# Fitting a minibinder to a PemK/MazF toxin

How can a small protein cover hydrophobic side chains while satisfying the charges and backbone groups scattered among them? Burying nonpolar surface is favorable, but taking water from a polar group has a cost unless a new partner replaces it. This is the problem posed by our site on a type II toxin-antitoxin system PemK/MazF family toxin from Bacillota.

Target sequence: MPSQTYQSNRDFFDNRSFSFGQVWKLDDSEIVIPQTDHLQTRIIHEERWVVVISNNSENYHPLCPIVTVSPLSTRVDLKKMYDLELDKANDNVKENCLLQLKLAQPILKKELYDLKGEISDDKKVELQVLLESFFGLFDEEESC

The starting minibinder has 63 residues and three helices: MTEAERLKKELKELRELMYKAYKKWMKSGRKNVIKGYEKVQKKLKEIADKYGFDYEEFKNLFL

Co-folded model of the target and the binder:
């Protein structure tokens, strides 16, 4: 099927395979962390580990150059309501960490590198529940 | 700058809008956060139209 984008020479597309729950890296400068992006409060590291949290209809879409990711933080002692704990043994992460849903953000697919694997199936289920709660997708008003 | 660099810049601006929506959600007692994200969805659709790529609604990004 011919492409519908007559700008197929655009440099922002990426045709690698992405899926929900994949753990990737990107340059830390490419992730926005609003609470600590003040020059005095954030130490920029060389890389940031992230988890793909977008659904697979977009992840697999060859004409969509974007995935949504959540960054990981090793400060597990600072866990908040919509943080998901991941563990080194089962979730293909570097260290025990928090997946921080409040920092969900769109990233160009091409900015992701070094696929580490996927979080465990149990954690994928937990992540789905947290996503639905965080965005309020199943709290539609029926009647009171 | 390249188109990819321009698109990255617009996506970073969108992330600031997402942060503002999250902050409103926290102040509202954590209800109806999706309404705060309607502006984010509109902006992302405008970006998709500007650059000529396909994109679904923001809330459909999640399972």
């Amino acid at each position: 099927m011919p492409s519908q984008t007559y700008q197929s020479n655009r440099d922002f597309f990426d045709n690698r395979s992405f899926s929900f729950g994949q753990v990737w890296k990107l340059d830390d400068s490419e992730i926005v962390i609003p609470q600590t992006d003040h020059l005095q409060t954030r130490i920029i590291h060389e890389e940031r580990w992230v988890v793909v949290i977008s659904n697979n209809s977009e992840n697999y879409h060859p004409l969509c150059p974007i995935v949504t990711v959540s960054p990981l933080s090793t400060r597990v002692d600072l866990k908040k309501m919509y943080d998901l704990e991941l563990d080194k043994a089962n979730d293909n992460v570097k260290e025990n960490c928090l997946l921080q849903l409040k920092l969900a953000q769109p990233i160009l697919k091409k900015e992701l590198y070094d696929l580490k694997g996927e979080i465990s199936d149990d954690k994928k289920v937990e992540l789905q529940v947290l996503l639905e709660s965080f965005f309020g997708l199943f709290d539609e008003e029926e009647s009171c | 700058m390249t188109e990819a660099e321009r698109l990255k810049k617009e996506l970073k601006e969108l992330r600031e809008l997402m942060y503002k929506a999250y902050k409103k959600w926290m102040k509202s007692g954590r209800k109806n956060v999706i309404k705060g994200y309607e502006k984010v969805q509109k902006k992302l659709k405008e970006i998709a139209d500007k650059y000529g790529f396909d994109y679904e609604e923001f809330k459909n990004l999640f399972l």

All structures and binding outcomes here come from computational prediction, and none has been measured. Each mutant is made from the best design so far and compared with it. Replacements always refer to the binder.

## 1. Y22W, L44I, Y51F

How would these replacements change engagement with the target?

Prediction: They weaken it greatly.

Trp22 in helix 1 keeps the tyrosine's contacts with target Lys102 and Phe134 and adds Tyr82. In helix 2, Phe51 loses target Phe12, and Ile44 loses a marginal contact with target Ile66. The binder also shifts, loosening helix 1 contacts, which may outweigh the larger ring's gain.

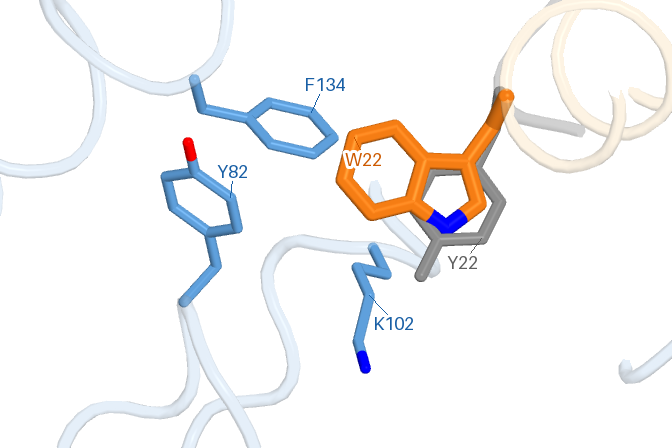
Y22W beside target Tyr82, Lys102 and Phe134, with the old side chain gray, the new one orange and target residues blue. In every panel, a dashed line is a polar contact in that particular model; the discussion ignores those that don't recur across predictions.

## 2. K8L, E16K, W25K

What do these replacements do to complex formation?

Prediction: It is strongly disfavored.

The mutant has no reliable placement on the target. Binder Lys8 had formed salt bridges with target Glu30 and Glu111, which leucine cannot make, while Trp25 lay against target Tyr82 and Phe134. Either loss could matter. Binder Glu16 had only grazed the site.

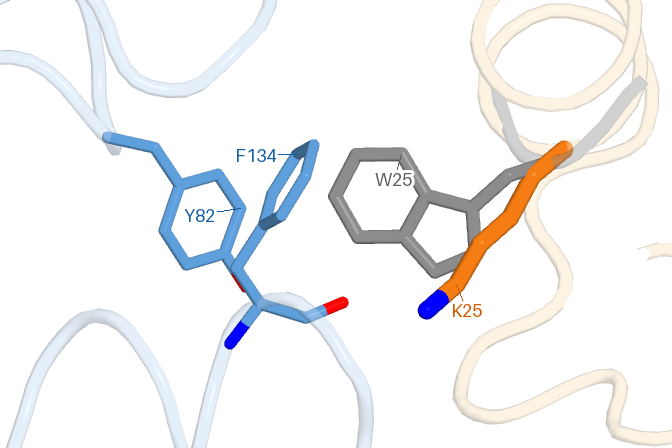
W25K overlaid on the earlier pose, near target Tyr82 and Phe134.

## 3. R15M, D54W, E56R, K59I

Does this mutant have better affinity than the best design so far?

Prediction: Yes, better affinity. All four replacements carry forward.

In helix 1, Met15 gives up arginine's hydrogen bonds to the target backbone and nestles among target Val32, Pro34, Leu103 and Gln105. In the loop, Trp54 keeps its backbone bond to target Leu63 and adds contact with Glu58, to which binder Arg56 makes a backbone hydrogen bond. Ile59 in helix 3 newly reaches target Phe135. More nonpolar burial plausibly helps, although the credit cannot be divided.

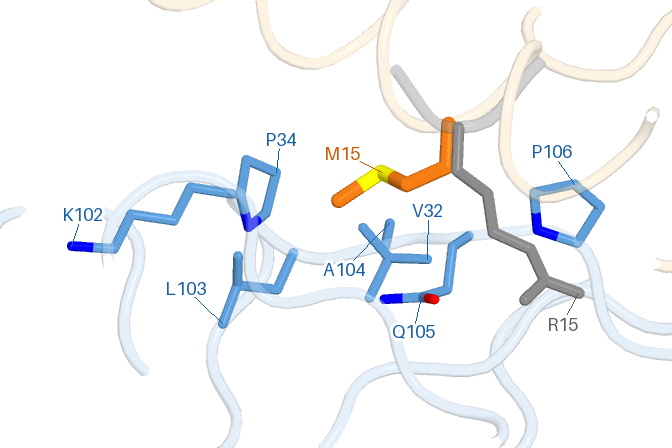
R15M among target Val32, Pro34, Leu103 and Gln105.

## 4. A4I, Y22F, F62A, L63Y

How does engagement respond to this set?

Prediction: It weakens sharply.

The binder shifts, and none of the four positions keeps a steady contact. Alanine cannot fill the space that Phe62 of helix 3 occupied against target Ile53, Thr68, Leu131 and Phe135. At the binder's other end, Ile4 may be too bulky where alanine met target Asp11 and Phe12.

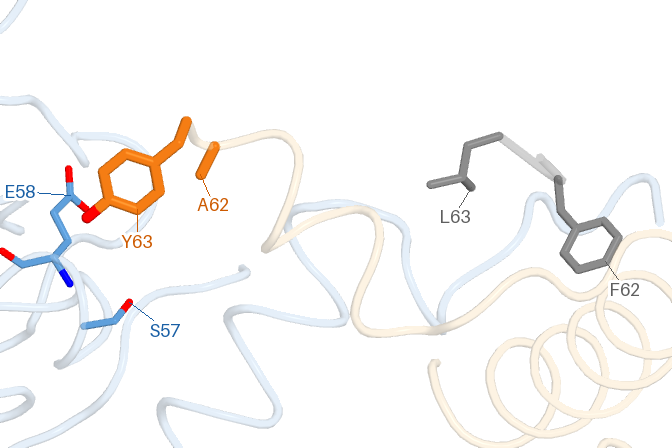
F62A and L63Y near target Ser57 and Glu58, with the old binder overlaid on the new pose.

## 5. K8E, M15K, W54D, Y55F

What happens to complex formation with these replacements?

Prediction: It is heavily disfavored.

No dependable bound structure emerges. In the earlier pose, binder Glu8 would face target Glu30 and Glu111, probably turning attraction into repulsion. Binder Lys15 brings charge to a largely nonpolar patch, and Asp54 removes the ring that covered target Glu58, His61 and Leu63.

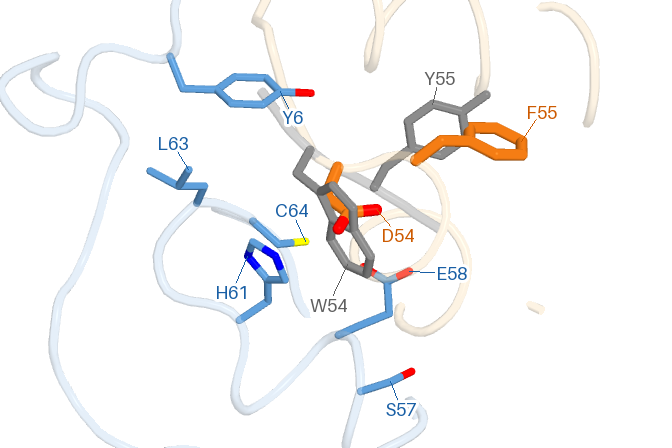
W54D and Y55F overlaid on the earlier pose, near target Glu58, His61 and Leu63.

## 6. K8M, L11M, K31D, I34V

Do these replacements improve affinity?

Prediction: No, much poorer affinity.

The binder's position becomes uncertain. Its Met8 lacks the charge to pair with target Glu30 and Glu111, and Met11 may fit target Ile66, Pro106 and Leu108 less well than branched leucine. Binder positions 31 and 34 had little or no contact, making them less obvious causes.

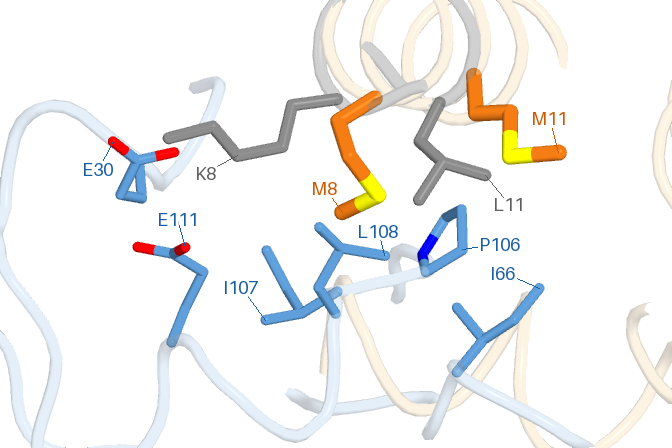
K8M and L11M overlaid on the earlier pose, near target Glu30, Ile66, Leu108 and Glu111.

## 7. M15Q, N32H, F58N

How would this mutant engage the target?

Prediction: Engagement is about unchanged, and the mutant is not kept.

Binder Gln15 loses target Pro34 and Leu103 but hydrogen-bonds to the backbone of Pro106, perhaps offsetting the lost burial. Binder positions 32 and 58 make no steady contact before or after.

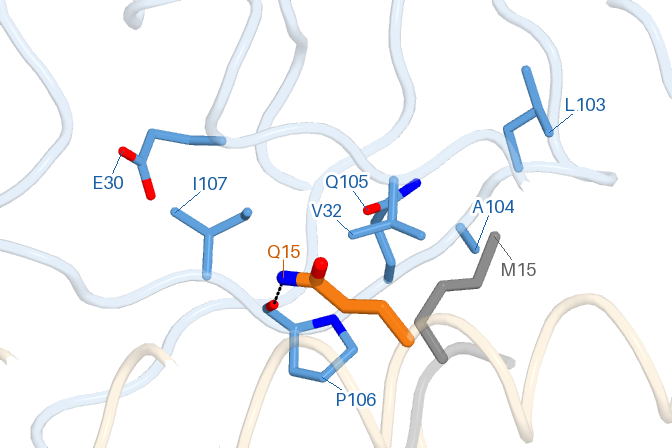
M15Q beside target Val32, Gln105 and Pro106.

## 8. M18K, V33A, Q41E

What is the effect of these replacements on complex formation?

Prediction: It is strongly disfavored.

No convincing complex results, and the contacts do not explain why: binder Met18 and Gln41 had no steady target partner, and Val33 only brushed target Glu141. New charges in helices 1 and 2 might disturb the binder's own fold.

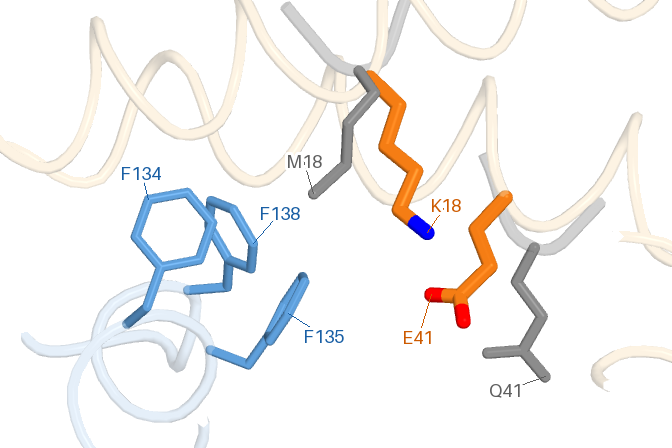
M18K and Q41E overlaid on the earlier pose, near target Phe134, Phe135 and Phe138.

## 9. L7H, K12F, F53L

Is affinity better with these replacements?

Prediction: No, it is far poorer.

The mutant cannot be placed with confidence. Binder Leu7 and loop residue Phe53 both touched target Phe12, with the ring also covering Phe13, Pro65 and Ile66. Polar histidine and smaller leucine probably suit this hydrophobic surface less well. Binder Lys12 also had a hydrogen bond to the backbone of target Ser29, which a phenylalanine side chain cannot supply.

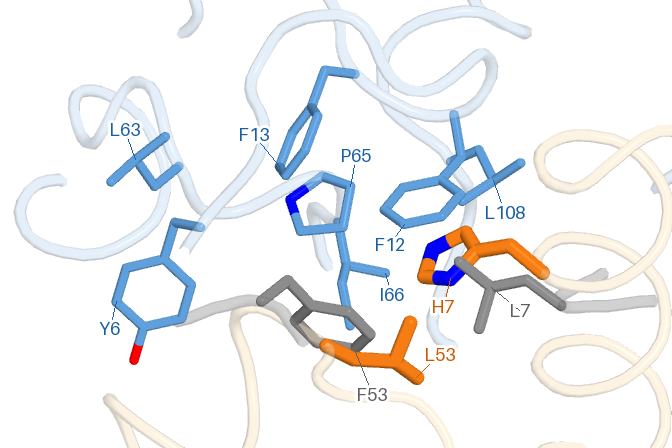
F53L and L7H overlaid on the earlier pose, near target Phe12, Phe13, Pro65 and Leu108.

## 10. L11K, M15R, V33Q, W54D

How do these replacements alter engagement?

Prediction: They weaken it severely.

There is no well-defined binding mode. Binder Lys11 would put a charge against target Ile66, Pro106 and Leu108, a likely penalty. The mutant also undoes the adopted Met15 and Trp54, so position 11 cannot take all the blame.

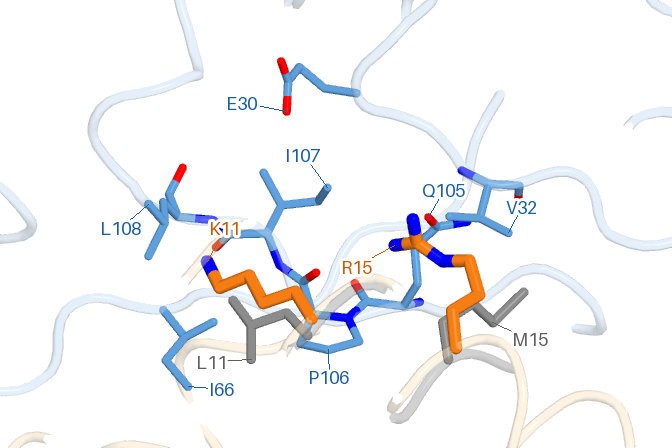
M15R and L11K overlaid on the earlier pose, near target Val32, Ile66, Pro106 and Leu108.

## 11. W25R, I34F, L61M

What do you expect of complex formation here?

Prediction: It is favored. All three replacements carry forward.

Arg25, late in helix 1, trades tryptophan's contact with target Tyr82 for hydrogen bonds to the backbone of Ser133 and Phe134. These lie near the end of a target helix, where free carbonyls may welcome arginine. Binder Met61 stays against target Glu58 and, along with binder Asn60, gains a backbone bond to target Asn55. Binder Phe34 makes no steady contact. The individual contributions remain unresolved.

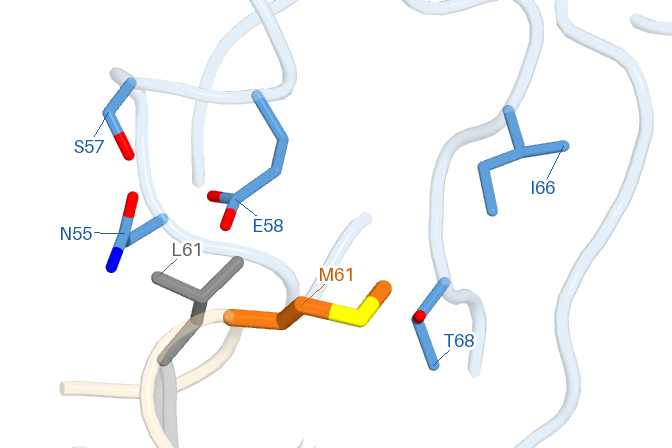
L61M beside target Asn55, Ser57 and Glu58.

## 12. M15R, R30G, W54D, R56E

Does this mutant surpass the best design so far in affinity?

Prediction: No, much poorer affinity.

Binder Arg15 loses target Pro34 and Leu103. The loop's Asp54 and Glu56 give up all steady contact, including tryptophan's hold on target Glu58, His61, Leu63 and Cys64 and arginine's hydrogen bond to target Ser57. Binder Glu57 now lies near target Glu58, suggesting that an acidic loop is a poor match.

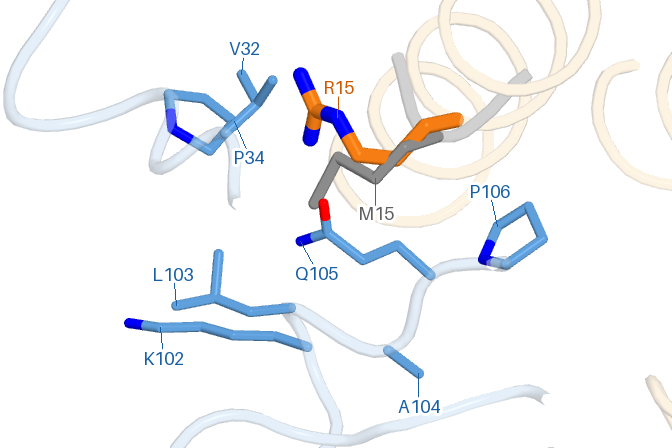
M15R among target Val32, Pro34, Leu103 and Gln105.

## 13. L7M, Y19K, F53L, M61R

How would engagement change with this combination?

Prediction: It weakens greatly.

The bound arrangement is unresolved. All four original side chains touched the target: Leu7 at target Phe12 and Leu108, Tyr19 at target Pro34, Phe53 at target Phe13 and Pro65, and Met61 at target Glu58. Mutant 9 also altered positions 7 and 53, hinting that shape matters there.

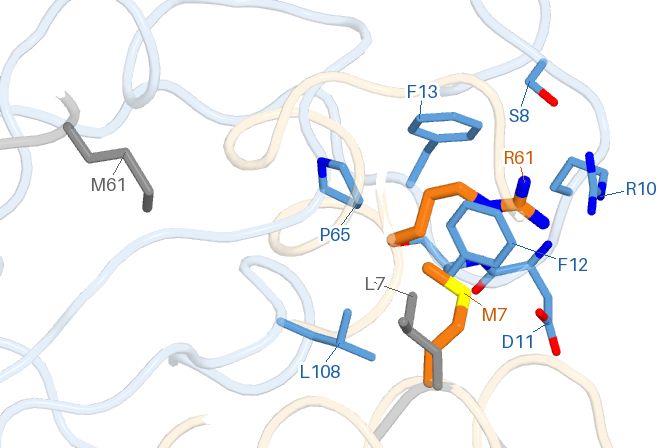
M61R and L7M overlaid on the earlier pose, with target Phe12, Phe13, Pro65 and Leu108.

## 14. E3Y, A4V, L11E

How does complex formation fare with these helix 1 replacements?

Prediction: It is heavily disfavored.

No trustworthy pose appears. Binder Tyr3 cannot keep the salt bridge to target Arg10, and Val4 adds bulk beside target Asp11 and Phe12. Binder Glu11 would press a charge against target Ile66, Pro106 and Leu108. Together with mutant 10, this suggests that neither charge suits that patch.

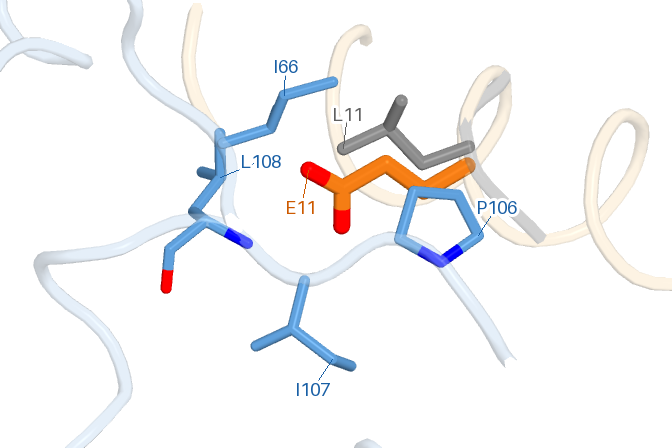
L11E overlaid on the earlier pose, near target Ile66, Pro106 and Leu108.

## 15. K12E, R30H, Y51D

Do these replacements give better affinity?

Prediction: No, far poorer affinity.

The binder finds no clear seat. Its Glu12 cannot donate lysine's hydrogen bond to target Ser29 and would approach acidic Glu30. Its Asp51 removes the ring that rested on target Phe12. Either could be costly, whereas binder Arg30 had no steady contact to lose.

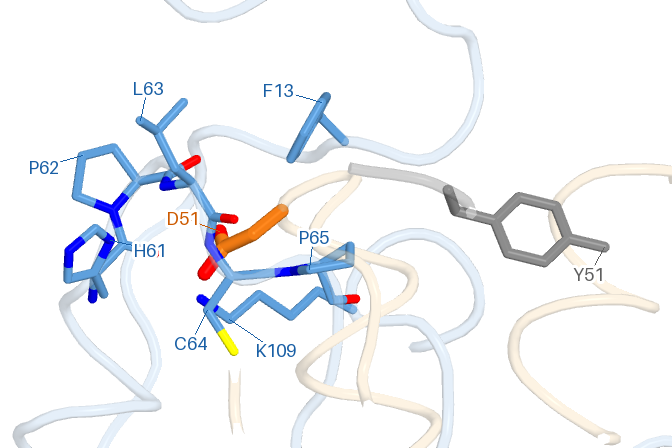
Y51D overlaid on the earlier pose, near target Phe13, Pro65 and Lys109.

## 16. Y19E, Y22P, F53D

How would replacing these three aromatic residues affect engagement?

Prediction: It weakens sharply.

The complex is poorly defined. Binder Glu19 and Asp53 put acids where rings met target Pro34, Phe13 and Pro65. Binder Pro22 removes the ring beside target Tyr82, Lys102 and Phe134 and, lacking a backbone NH, may also kink helix 1.

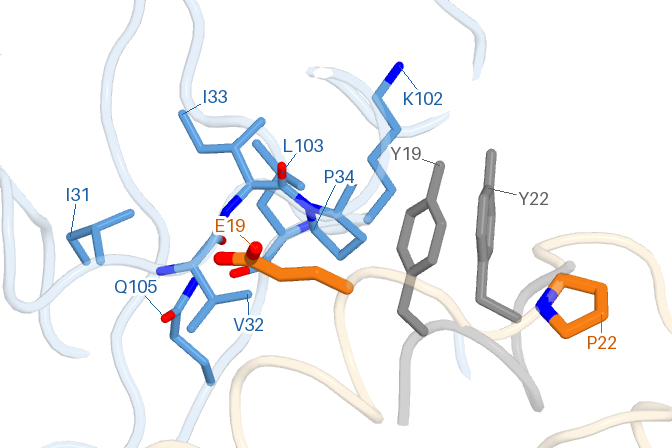
Y22P and Y19E overlaid on the earlier pose, near target Pro34, Lys102 and Gln105.

## 17. M15R, R56E, M61L

What does restoring these starting residues do to complex formation?

Prediction: It is disfavored.

Binder Arg15 regains hydrogen bonds to the backbone of target Glu30 and Pro106 but loses Pro34 and Leu103. Binder Glu56 places a like charge near target Glu58, while Leu61 keeps methionine's contacts. The setback is milder than in mutant 12, possibly because Trp54 remains, though the two also differ at positions 30 and 61.

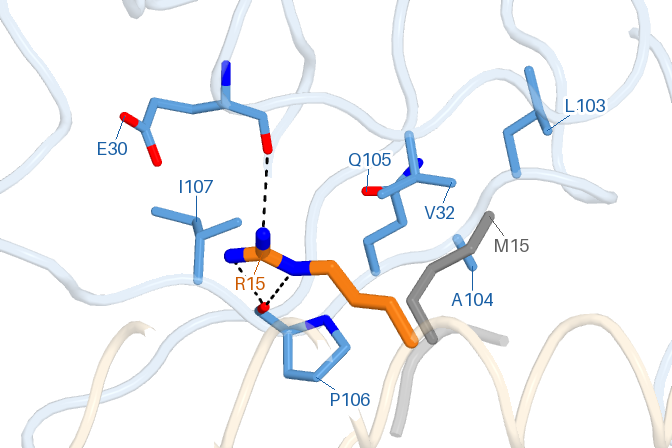
M15R beside target Glu30, Val32, Gln105 and Pro106.

## 18. E3S, E16L, R30M, V33I

Does this mutant have better affinity than the best design so far?

Prediction: No, about equal affinity. It is not kept.

Binder Ser3 loses the salt bridge to target Arg10 but also removes a like charge near Asp11, and the effects may cancel. Binder Leu16 still touches target Pro34, Ile33 switches from target Gly136 to Phe135, and binder Met30 has no steady partner.

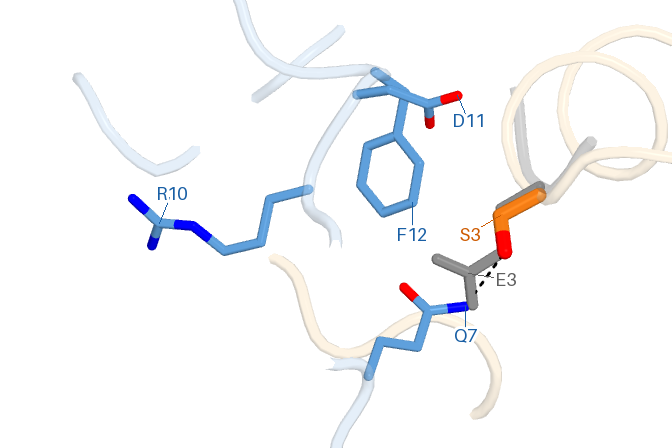
E3S beside target Arg10, Asp11 and Phe12.

## What this target wants

The best design overall is mutant 11, predicted to bind far better than the start. It carries R15M, W25R, I34F, D54W, E56R, K59I and L61M.

Final sequence: MTEAERLKKELKELMELMYKAYKKRMKSGRKNVFKGYEKVQKKLKEIADKYGFWYREFINMFL

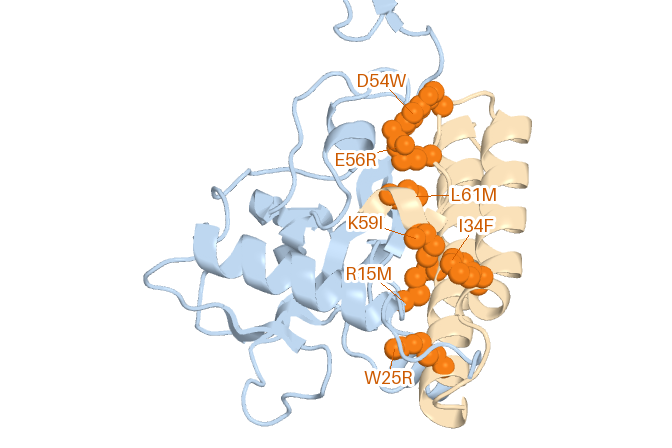
The final complex, with the target pale blue, the binder pale orange and side chains that differ from the start as orange spheres.

Because replacements always come in groups, preferences at single positions are inferences. Along helix 1, the predictions favor a small residue at 4, leucines at 7 and 11 for the hydrophobic surface around target Leu108, and lysines at 8 and 12 near target Glu30. Methionine suits position 15, with glutamine apparently tolerated. Aromatic rings at 19 and 22 cover target Pro34 and Phe134, and binder Arg25 donates hydrogen bonds to the target backbone.

Further along the binder, they favor rings at 51 and 53 for target Phe12 and Phe13, and Trp54 and Arg56 beside target Glu58. In helix 3, positions 60 and 61 offer backbone bonds to target Asn55, while hydrophobic Ile59 and Phe62 cover target Phe135.

The predictions weigh against designs that put a charge at 11, lose the positive charge at 8, place acids at 12, 51, 53, 54 or 56, introduce proline at 22, or remove the ring at 62.